# Mutating a minibinder against a Vallitalea YlbF family regulator

Target, a YlbF family regulator from Vallitalea (possibly one domain of it): MDIEKKTMEIINLIKNTEEFKNAKDIRSRILKDANLTAMIKNFQSRQAELYRRNLPPQQMELEMKKIADNFERMSSNTIIKDYAQAVQQVQGIIYNSNMTILESIDEELNI

Starting binder, 91 residues: PKEEFEKALKLVEEAFEKFKKNPSNPGEVIKVLAELFYYYESGELSPSEFLFQLSIFAKEAKKLKKKTKSFKFILIIIQMFTFNVLWDYLD

Here is the predicted structure of the unmutated complex.
């Protein structure tokens, strides 16, 4: 059984869900606003820079709190908030789809 | 399945079990999640595998949480990772 191949097939099906299409549509609307796009790009860059520093756990926690505060301020914008909510819906679909597959595999192995 | 993916998963699982026992110290979980993100950025972990693992961690954290600040913080961090990965993946 090729679980990696099945996982990729599930992700491709998820791309056709209304939740995924909604996230993509909202992303497209954000991309039309250069300031919002730059805000997201800066957010991503600050995270990438932090992870490369290999900080001790306590310092990593402190720096991540600063990034989380930035994320919450950024998400106060209505369209970015809508995108963040759409992302949570997609995360839910990914979880439910993959758990259904894992449960089916467990049933075959346990029988 | 690559050895690097399995190593990253083991590290996160171990950190999460330690966090469940001592929730006042989220730094260890944060650090191993950051290392998992590094494996994703380096191409050692696919976006779909990373998104799936993040979804599992979010569900497990939600099951165990009851209004502790440390669990809420871990959930926000998972949300931030998912936000970033999906943003790039939707391209």
């Amino acid at each position: 059984m090729d679980i990696e191949k099945k996982t990729m097939e599930i992700i491709n099906l998820i791309k056709n869900t209304e939740e995924f299409k909604n996230a993509k549509d909202i992303r497209s609307r954000i991309l039309k606003d250069a300031n919002l796009t730059a805000m997201i790009k800066n957010f991503q860059s600050r995270q990438a820079e932090l992870y490369r520093r290999n900080l001790p756990p306590q310092q990593m926690e402190l720096e991540m709190k600063k990034i989380a505060d930035n994320f919450e301020r950024m998400s106060s914008n209505t369209i970015i908030k809508d995108y963040a909510q759409a992302v949570q819906q997609v995360q839910g679909i990914i979880y439910n789809s993959n758990m259904t597959i894992l449960e089916s595999i467990d049933e075959e192995l346990n029988i | 399945p690559k050895e690097e993916f399995e190593k990253a998963l083991k590290l996160v699982e171990e950190a999460f079990e330690k966090f469940k026992k001592n929730p006042s110290n989220p730094g260890e979980v944060i650090k191993v999640l950051a290392e998992l993100f590094y494996y994703y950025e380096s191409g050692e972990l696919s976006p779909s595998e990373f998104l799936f693992q993040l979804s599992i961690f979010a569900k497990e954290a939600k099951k165990l949480k009851k209004k502790t600040k440390s669990f809420k913080f871990i959930l926000i961090i998972i949300q931030m990772f998912t936000f970033n990965v999906l943003w790039d993946y939707l391209d």

The site was almost entirely helical. Binder helix 2 lay along the target's Y51 to M64, helix 3 met its I94 to L102, and helix 4 covered a largely hydrophobic surface including its I40, F43, F71 and Y83. All structures and changes in binding here were computed, not measured.

## Trial 1

The mutations were P to A at position 1, which had no stable target contact, and G to E at 27, which grazed the target's P57 and E61. As a result, predicted affinity was essentially neither gained nor lost, and the starting design remained the current lead.

A1 made no lasting contact. E27 packed against the target's P57 and Q58, but repulsion from nearby E61 may have cancelled any benefit.

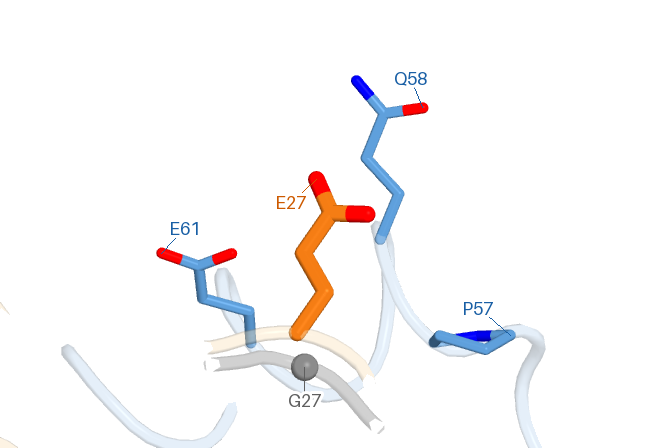
G to E at 27 near target P57, Q58 and E61, with the old side chain gray, the new one orange and target residues blue. Dashes in these pictures mark polar contacts in a single prediction; the text counts only contacts that most of the models share.

## Trial 2

F to L at position 73 replaced a ring against the target's M64 and K65, and I to L at 76 changed a residue that only brushed its A68, F71 and E72. Once both were introduced, the design became a tighter predicted binder and the current lead.

L73 kept only K65, while L76 settled against all three neighbours. Leucine branches farther from the backbone than isoleucine, which may have helped it reach, though neither mutation was tested alone.

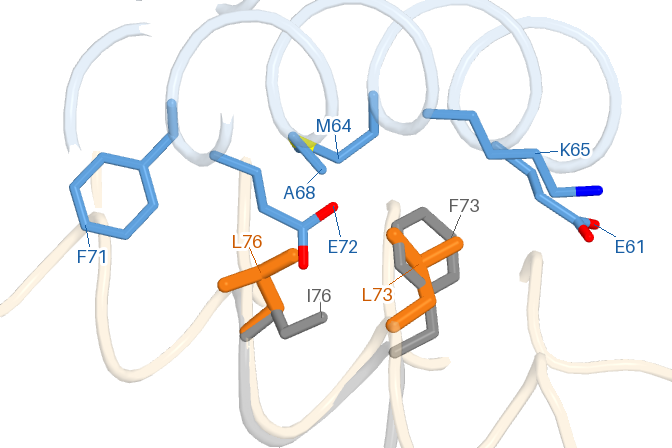
Leucines at 73 and 76 with target M64, K65, A68, F71 and E72.

## Trial 3

Y to W at position 38 altered a contact with the target's R52, and L to Y at 76 altered the packing on its A68, F71 and E72. With these in place, the model plausibly bound worse, so the current lead stayed.

Both larger side chains kept the same partners, leaving the drop unexplained.

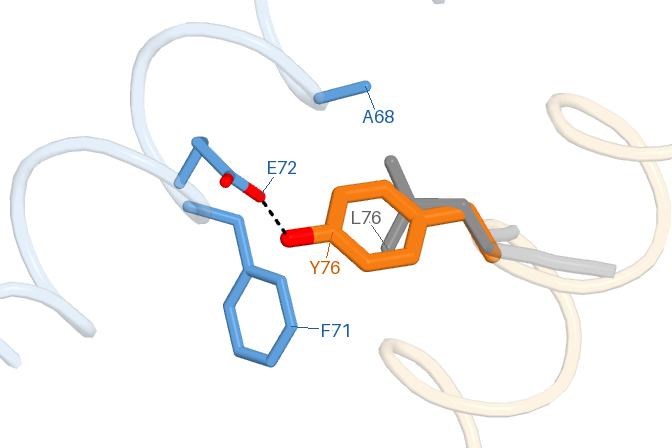
L to Y at 76 beside target A68, F71 and E72.

## Trial 4

This trial made P to D at position 26, which lay against the target's E61, and S to T at 55, which touched its I94 and Y95. Versus the current lead, the variant was probably the weaker binder in prediction and was dropped.

D26 scarcely reached E61, perhaps because two acids make poor neighbours. T55 traded the target's I94 for Q91.

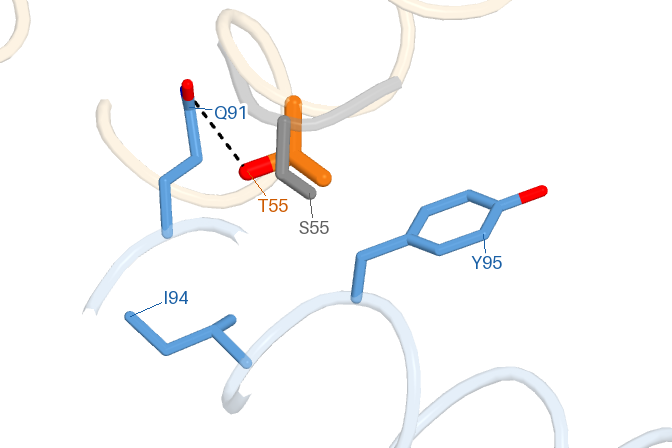
S to T at 55 with target Q91, I94 and Y95.

## Trial 5

L to M at position 73 changed the contact with the target's K65. F to L at 83 replaced a ring nestled among the target's I40, F43, F71, M74, I80, Y83 and A84. In their presence, modelled binding appeared greatly diminished, and neither was kept.

M73 added the target's E61 and M64. L83 gained V87 but lost I40, M74 and I80, suggesting that it underfilled the pocket.

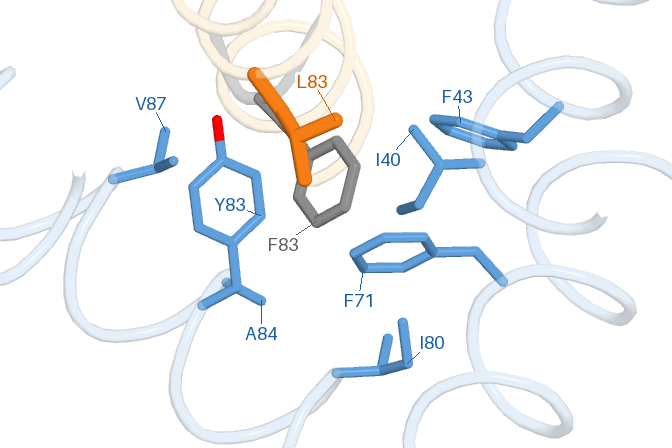
F to L at 83 among target I40, F43, F71, I80, Y83, A84 and V87.

## Trial 6

The mutations were S to L at position 48, on the target's I11; K to E at 62, marginally touching its Q88; and F to N at 81, against its Y51. As a result, predicted affinity rose, and all three entered the current lead.

L48 gave I11 a hydrophobic partner, while E62 had no stable contact. N81 still packed on Y51 and now hydrogen-bonded to it and to the target's Q47. An amide plausibly suited this polar spot, though the three mutations share the credit.

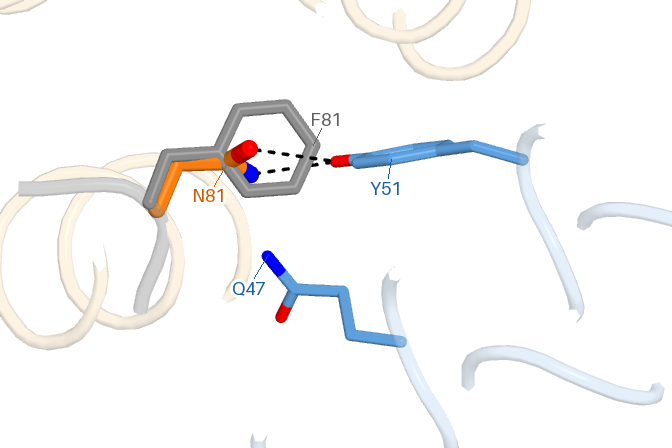
F to N at 81 with target Q47 and Y51.

## Trial 7

L to I at position 33 and F to W at 37 both changed residues on the target's Y51, with F37 also touching its A48. Once they were introduced, predicted binding was about as tight as before, and the current lead stayed.

W37 additionally reached the target's R52, while I33 nearly lost Y51. The effects may have offset each other.

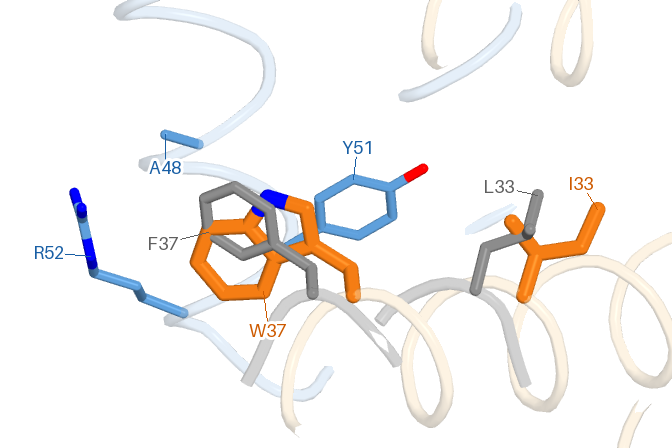
L to I at 33 and F to W at 37 near target A48, Y51 and R52.

## Trial 8

F to K at position 52 replaced a ring on the target's I94, Y95, N98 and L102, and L to R at 86 replaced a leucine on its V87 and V90. With these in place, the design was predicted to bind far worse and was discarded.

K52 held no stable contact. R86 lost V90, although it hydrogen-bonded to the target's Q91 and, through a backbone bond, Y83. Those bonds presumably could not repay the lost hydrophobic packing.

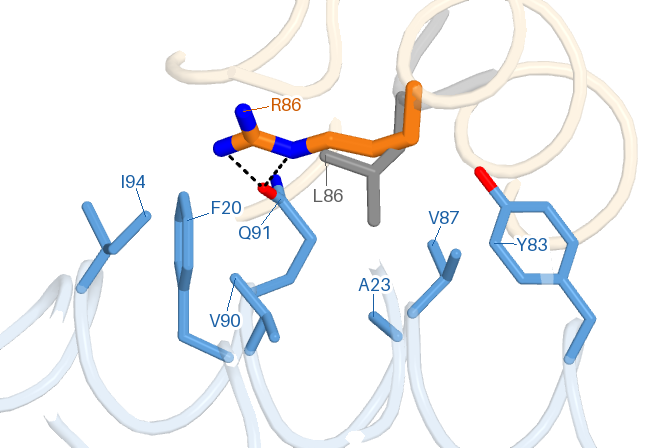
L to R at 86 with surrounding target residues including Y83, V87, V90 and Q91.

## Trial 9

A to V at position 34 enlarged a residue on the target's Y51, alongside Y to Q at 38, by then without a stable contact. Versus the current lead, this was probably the weaker binder in the model and was not kept.

V34 added the target's M60, and Q38 hydrogen-bonded to its N54. However, binder E28 and I30 lost P57 and M60 respectively, hinting that helix 2 had shifted.

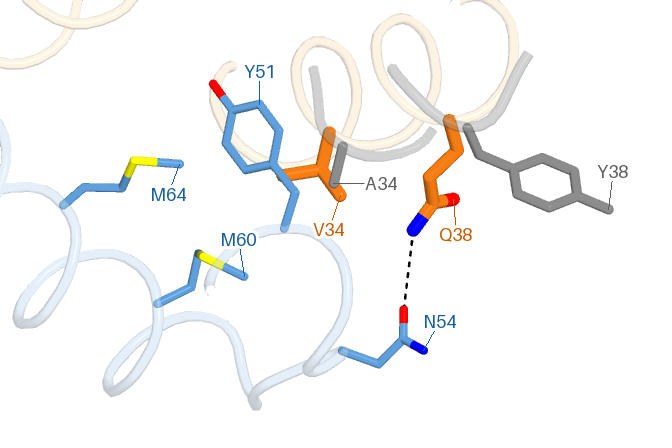
A to V at 34 and Y to Q at 38 with target Y51, N54, M60 and M64.

## Trial 10

A to V at position 34, on the target's Y51, came with L to I at 36 and E to R at 62, neither previously in stable contact. In their presence, predicted binding appeared diminished, so the current lead stayed.

V34 touched only Y51, I36 remained uninvolved, and R62 skimmed the target's Q88 and Q91. The same two helix 2 contacts disappeared, perhaps because of valine's extra bulk.

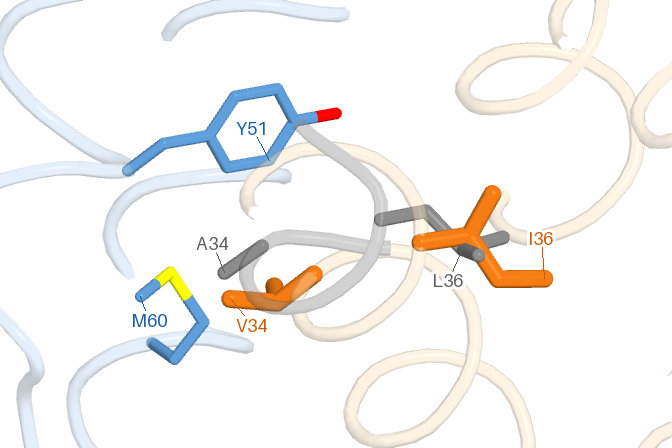
A to V at 34 and L to I at 36 with target Y51 and M60.

## Trial 11

The mutations were F to Y at position 37, on the target's A48 and Y51; K to R at 59, on its Y95; and W to D at 87. W87 had packed against the target's R27, I30, L31, I40, Q44 and Y83, with backbone hydrogen bonds to R27 and Y83. As a result, much predicted affinity was lost, and the variant was dropped.

The complex could not be modelled reliably, so its contacts were unknown. Replacing a large, well-packed ring with a small acid was the likeliest cause.

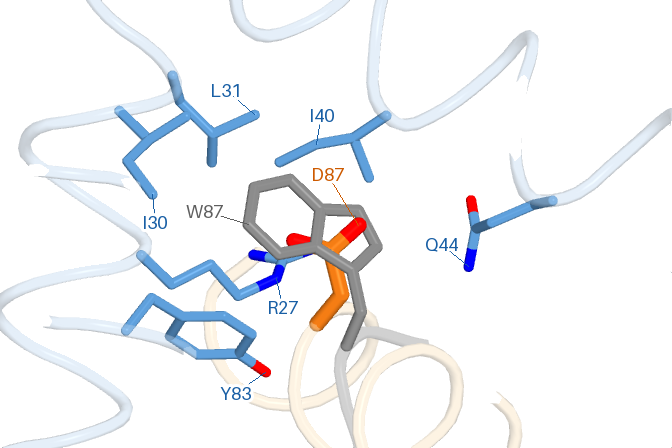
W to D at 87, overlaid on the earlier design's pose, with target R27, I30, L31, I40, Q44 and Y83.

## Trial 12

F to A at position 37 removed the ring on the target's A48 and Y51, and L to I at 76 restored the original residue beside its A68, F71 and E72. Once these were introduced, the design became a weaker predicted binder and was set aside.

A37 lost A48 and I76 lost F71. The latter fitted the idea that leucine reached better, but either loss could have mattered.

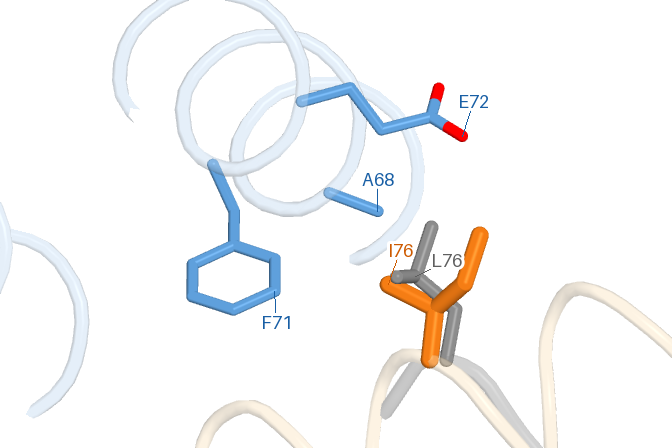
L to I at 76 beside target A68, F71 and E72.

## Trial 13

This trial combined F to L at position 5, on the target's I3; I to K at 77, on its M64; and F to Y at 83, in the hydrophobic pocket. With these in place, the model plausibly bound much worse, and none was kept.

L5 lost its contact, K77 placed a charge by M64, and the new tyrosine lost the target's M74 and I80. Its hydroxyl may have been hard to bury.

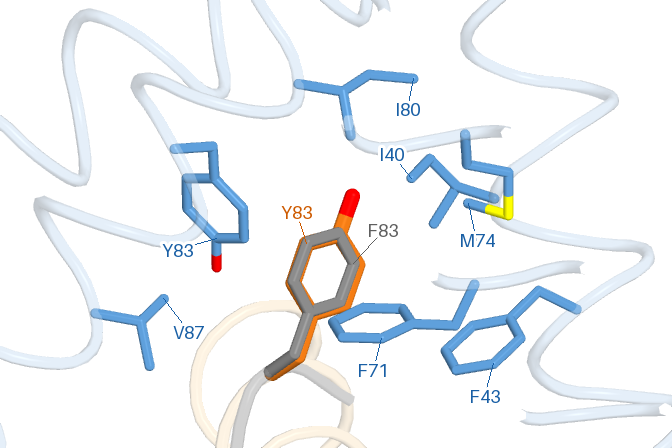
F to Y at 83 among target I40, F43, F71, M74, I80, Y83 and V87.

## Trial 14

G to K at position 27, just brushing the target's P57 and E61, joined K to R at 59, on its Y95, and F to Y at 83, in the pocket. Versus the current lead, the variant was predicted to be much the weaker binder and was dropped.

K27 formed a salt bridge with E61, and R59 kept Y95. The tyrosine lost the target's F43, M74 and I80, making it the main suspect, although it was never tested alone.

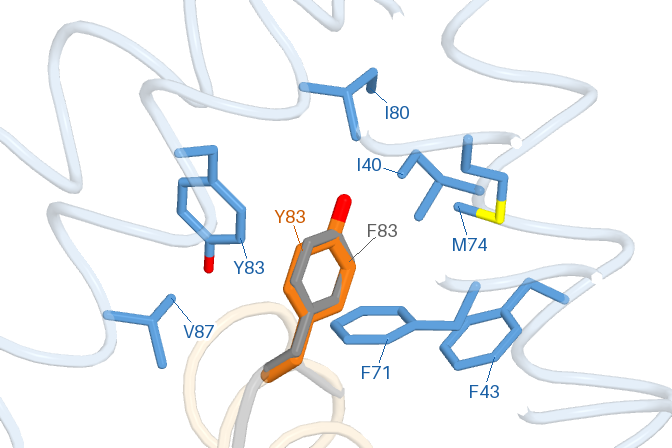
F to Y at 83 with target I40, F43, F71, M74, I80, Y83 and V87.

## Trial 15

L to R at position 33 and N to M at 81 both altered residues on the target's Y51, with N81 also hydrogen-bonding to it and Q47. In their presence, computed binding appeared diminished, so the current lead stayed.

R33 made no stable contact. M81 still packed on Y51 but lost both hydrogen bonds, consistent with a preference for the amide.

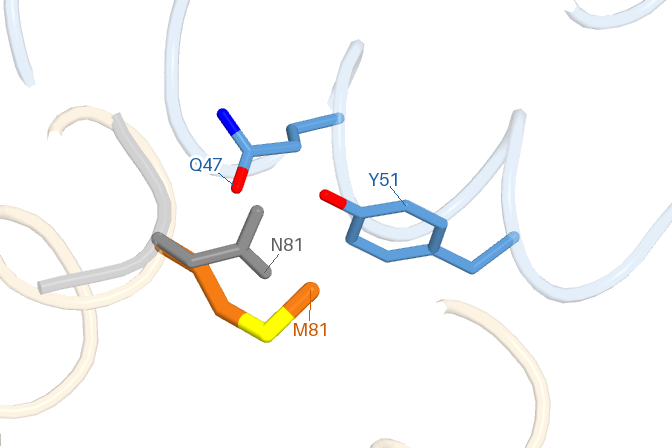
N to M at 81 with target Q47 and Y51.

## Trial 16

The mutations were P to S at position 1, now on the target's E4; A to V at 34, on its Y51; and K to R at 59, on its Y95. As a result, predicted affinity fell, and none was carried forward.

S1 lost its contact, R59 kept Y95, and V34 added the target's M60. Binder E28 again lost P57, and binder I30 lost M64. Every variant carrying V34 fared worse, suggesting crowding.

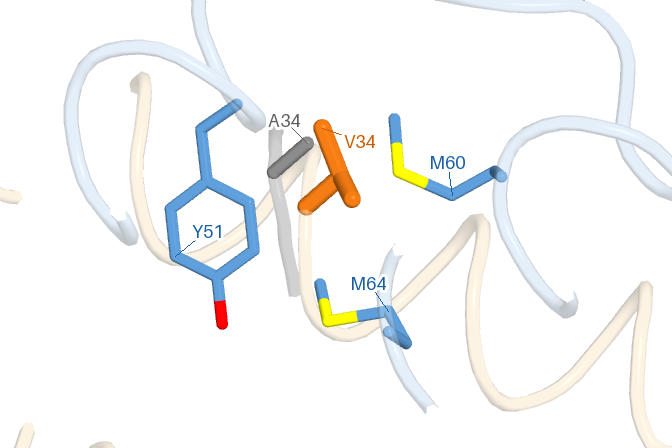
A to V at 34 with target Y51, M60 and M64.

## The final design

The best design came from trial 6, with a confidently modelled interface and far better predicted binding than the start. It carried S to L at position 48, K to E at 62, F to L at 73, I to L at 76 and F to N at 81.

Final binder: PKEEFEKALKLVEEAFEKFKKNPSNPGEVIKVLAELFYYYESGELSPLEFLFQLSIFAKEAEKLKKKTKSFKLILLIIQMNTFNVLWDYLD

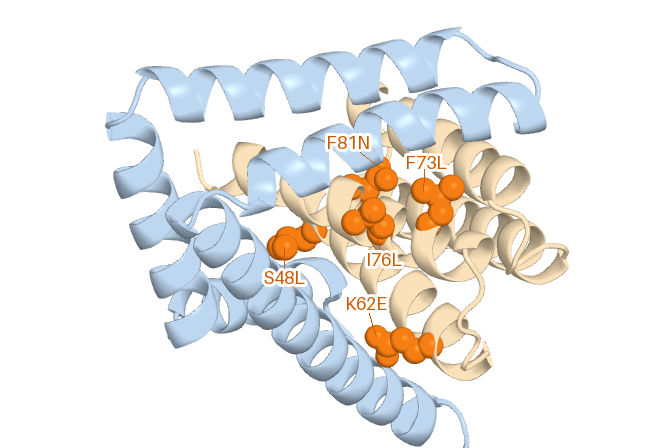
The final complex, with the target pale blue, the binder pale orange and side chains differing from the start as orange spheres.

## What this target wants

Mutations always came in groups, so each preference is an inference. The predictions favored a hydrophobic core: binder F83 in the target's I40/F43/F71 pocket, W87 beside its I30 and L31, F52 on its I94 to L102 patch, and L86 on its V87 and V90. Around that core, they favored leucines at binder positions 48, 73 and 76, an aromatic at 37, a small residue at 34, and an amide at 81 to hydrogen-bond with the target's Q47 and Y51.

They disfavored charges at the binder's hydrophobic anchors, leucine or tyrosine at 83, and valine at 34. In these models, a new salt bridge or hydrogen bond never rescued a variant that had lost core packing.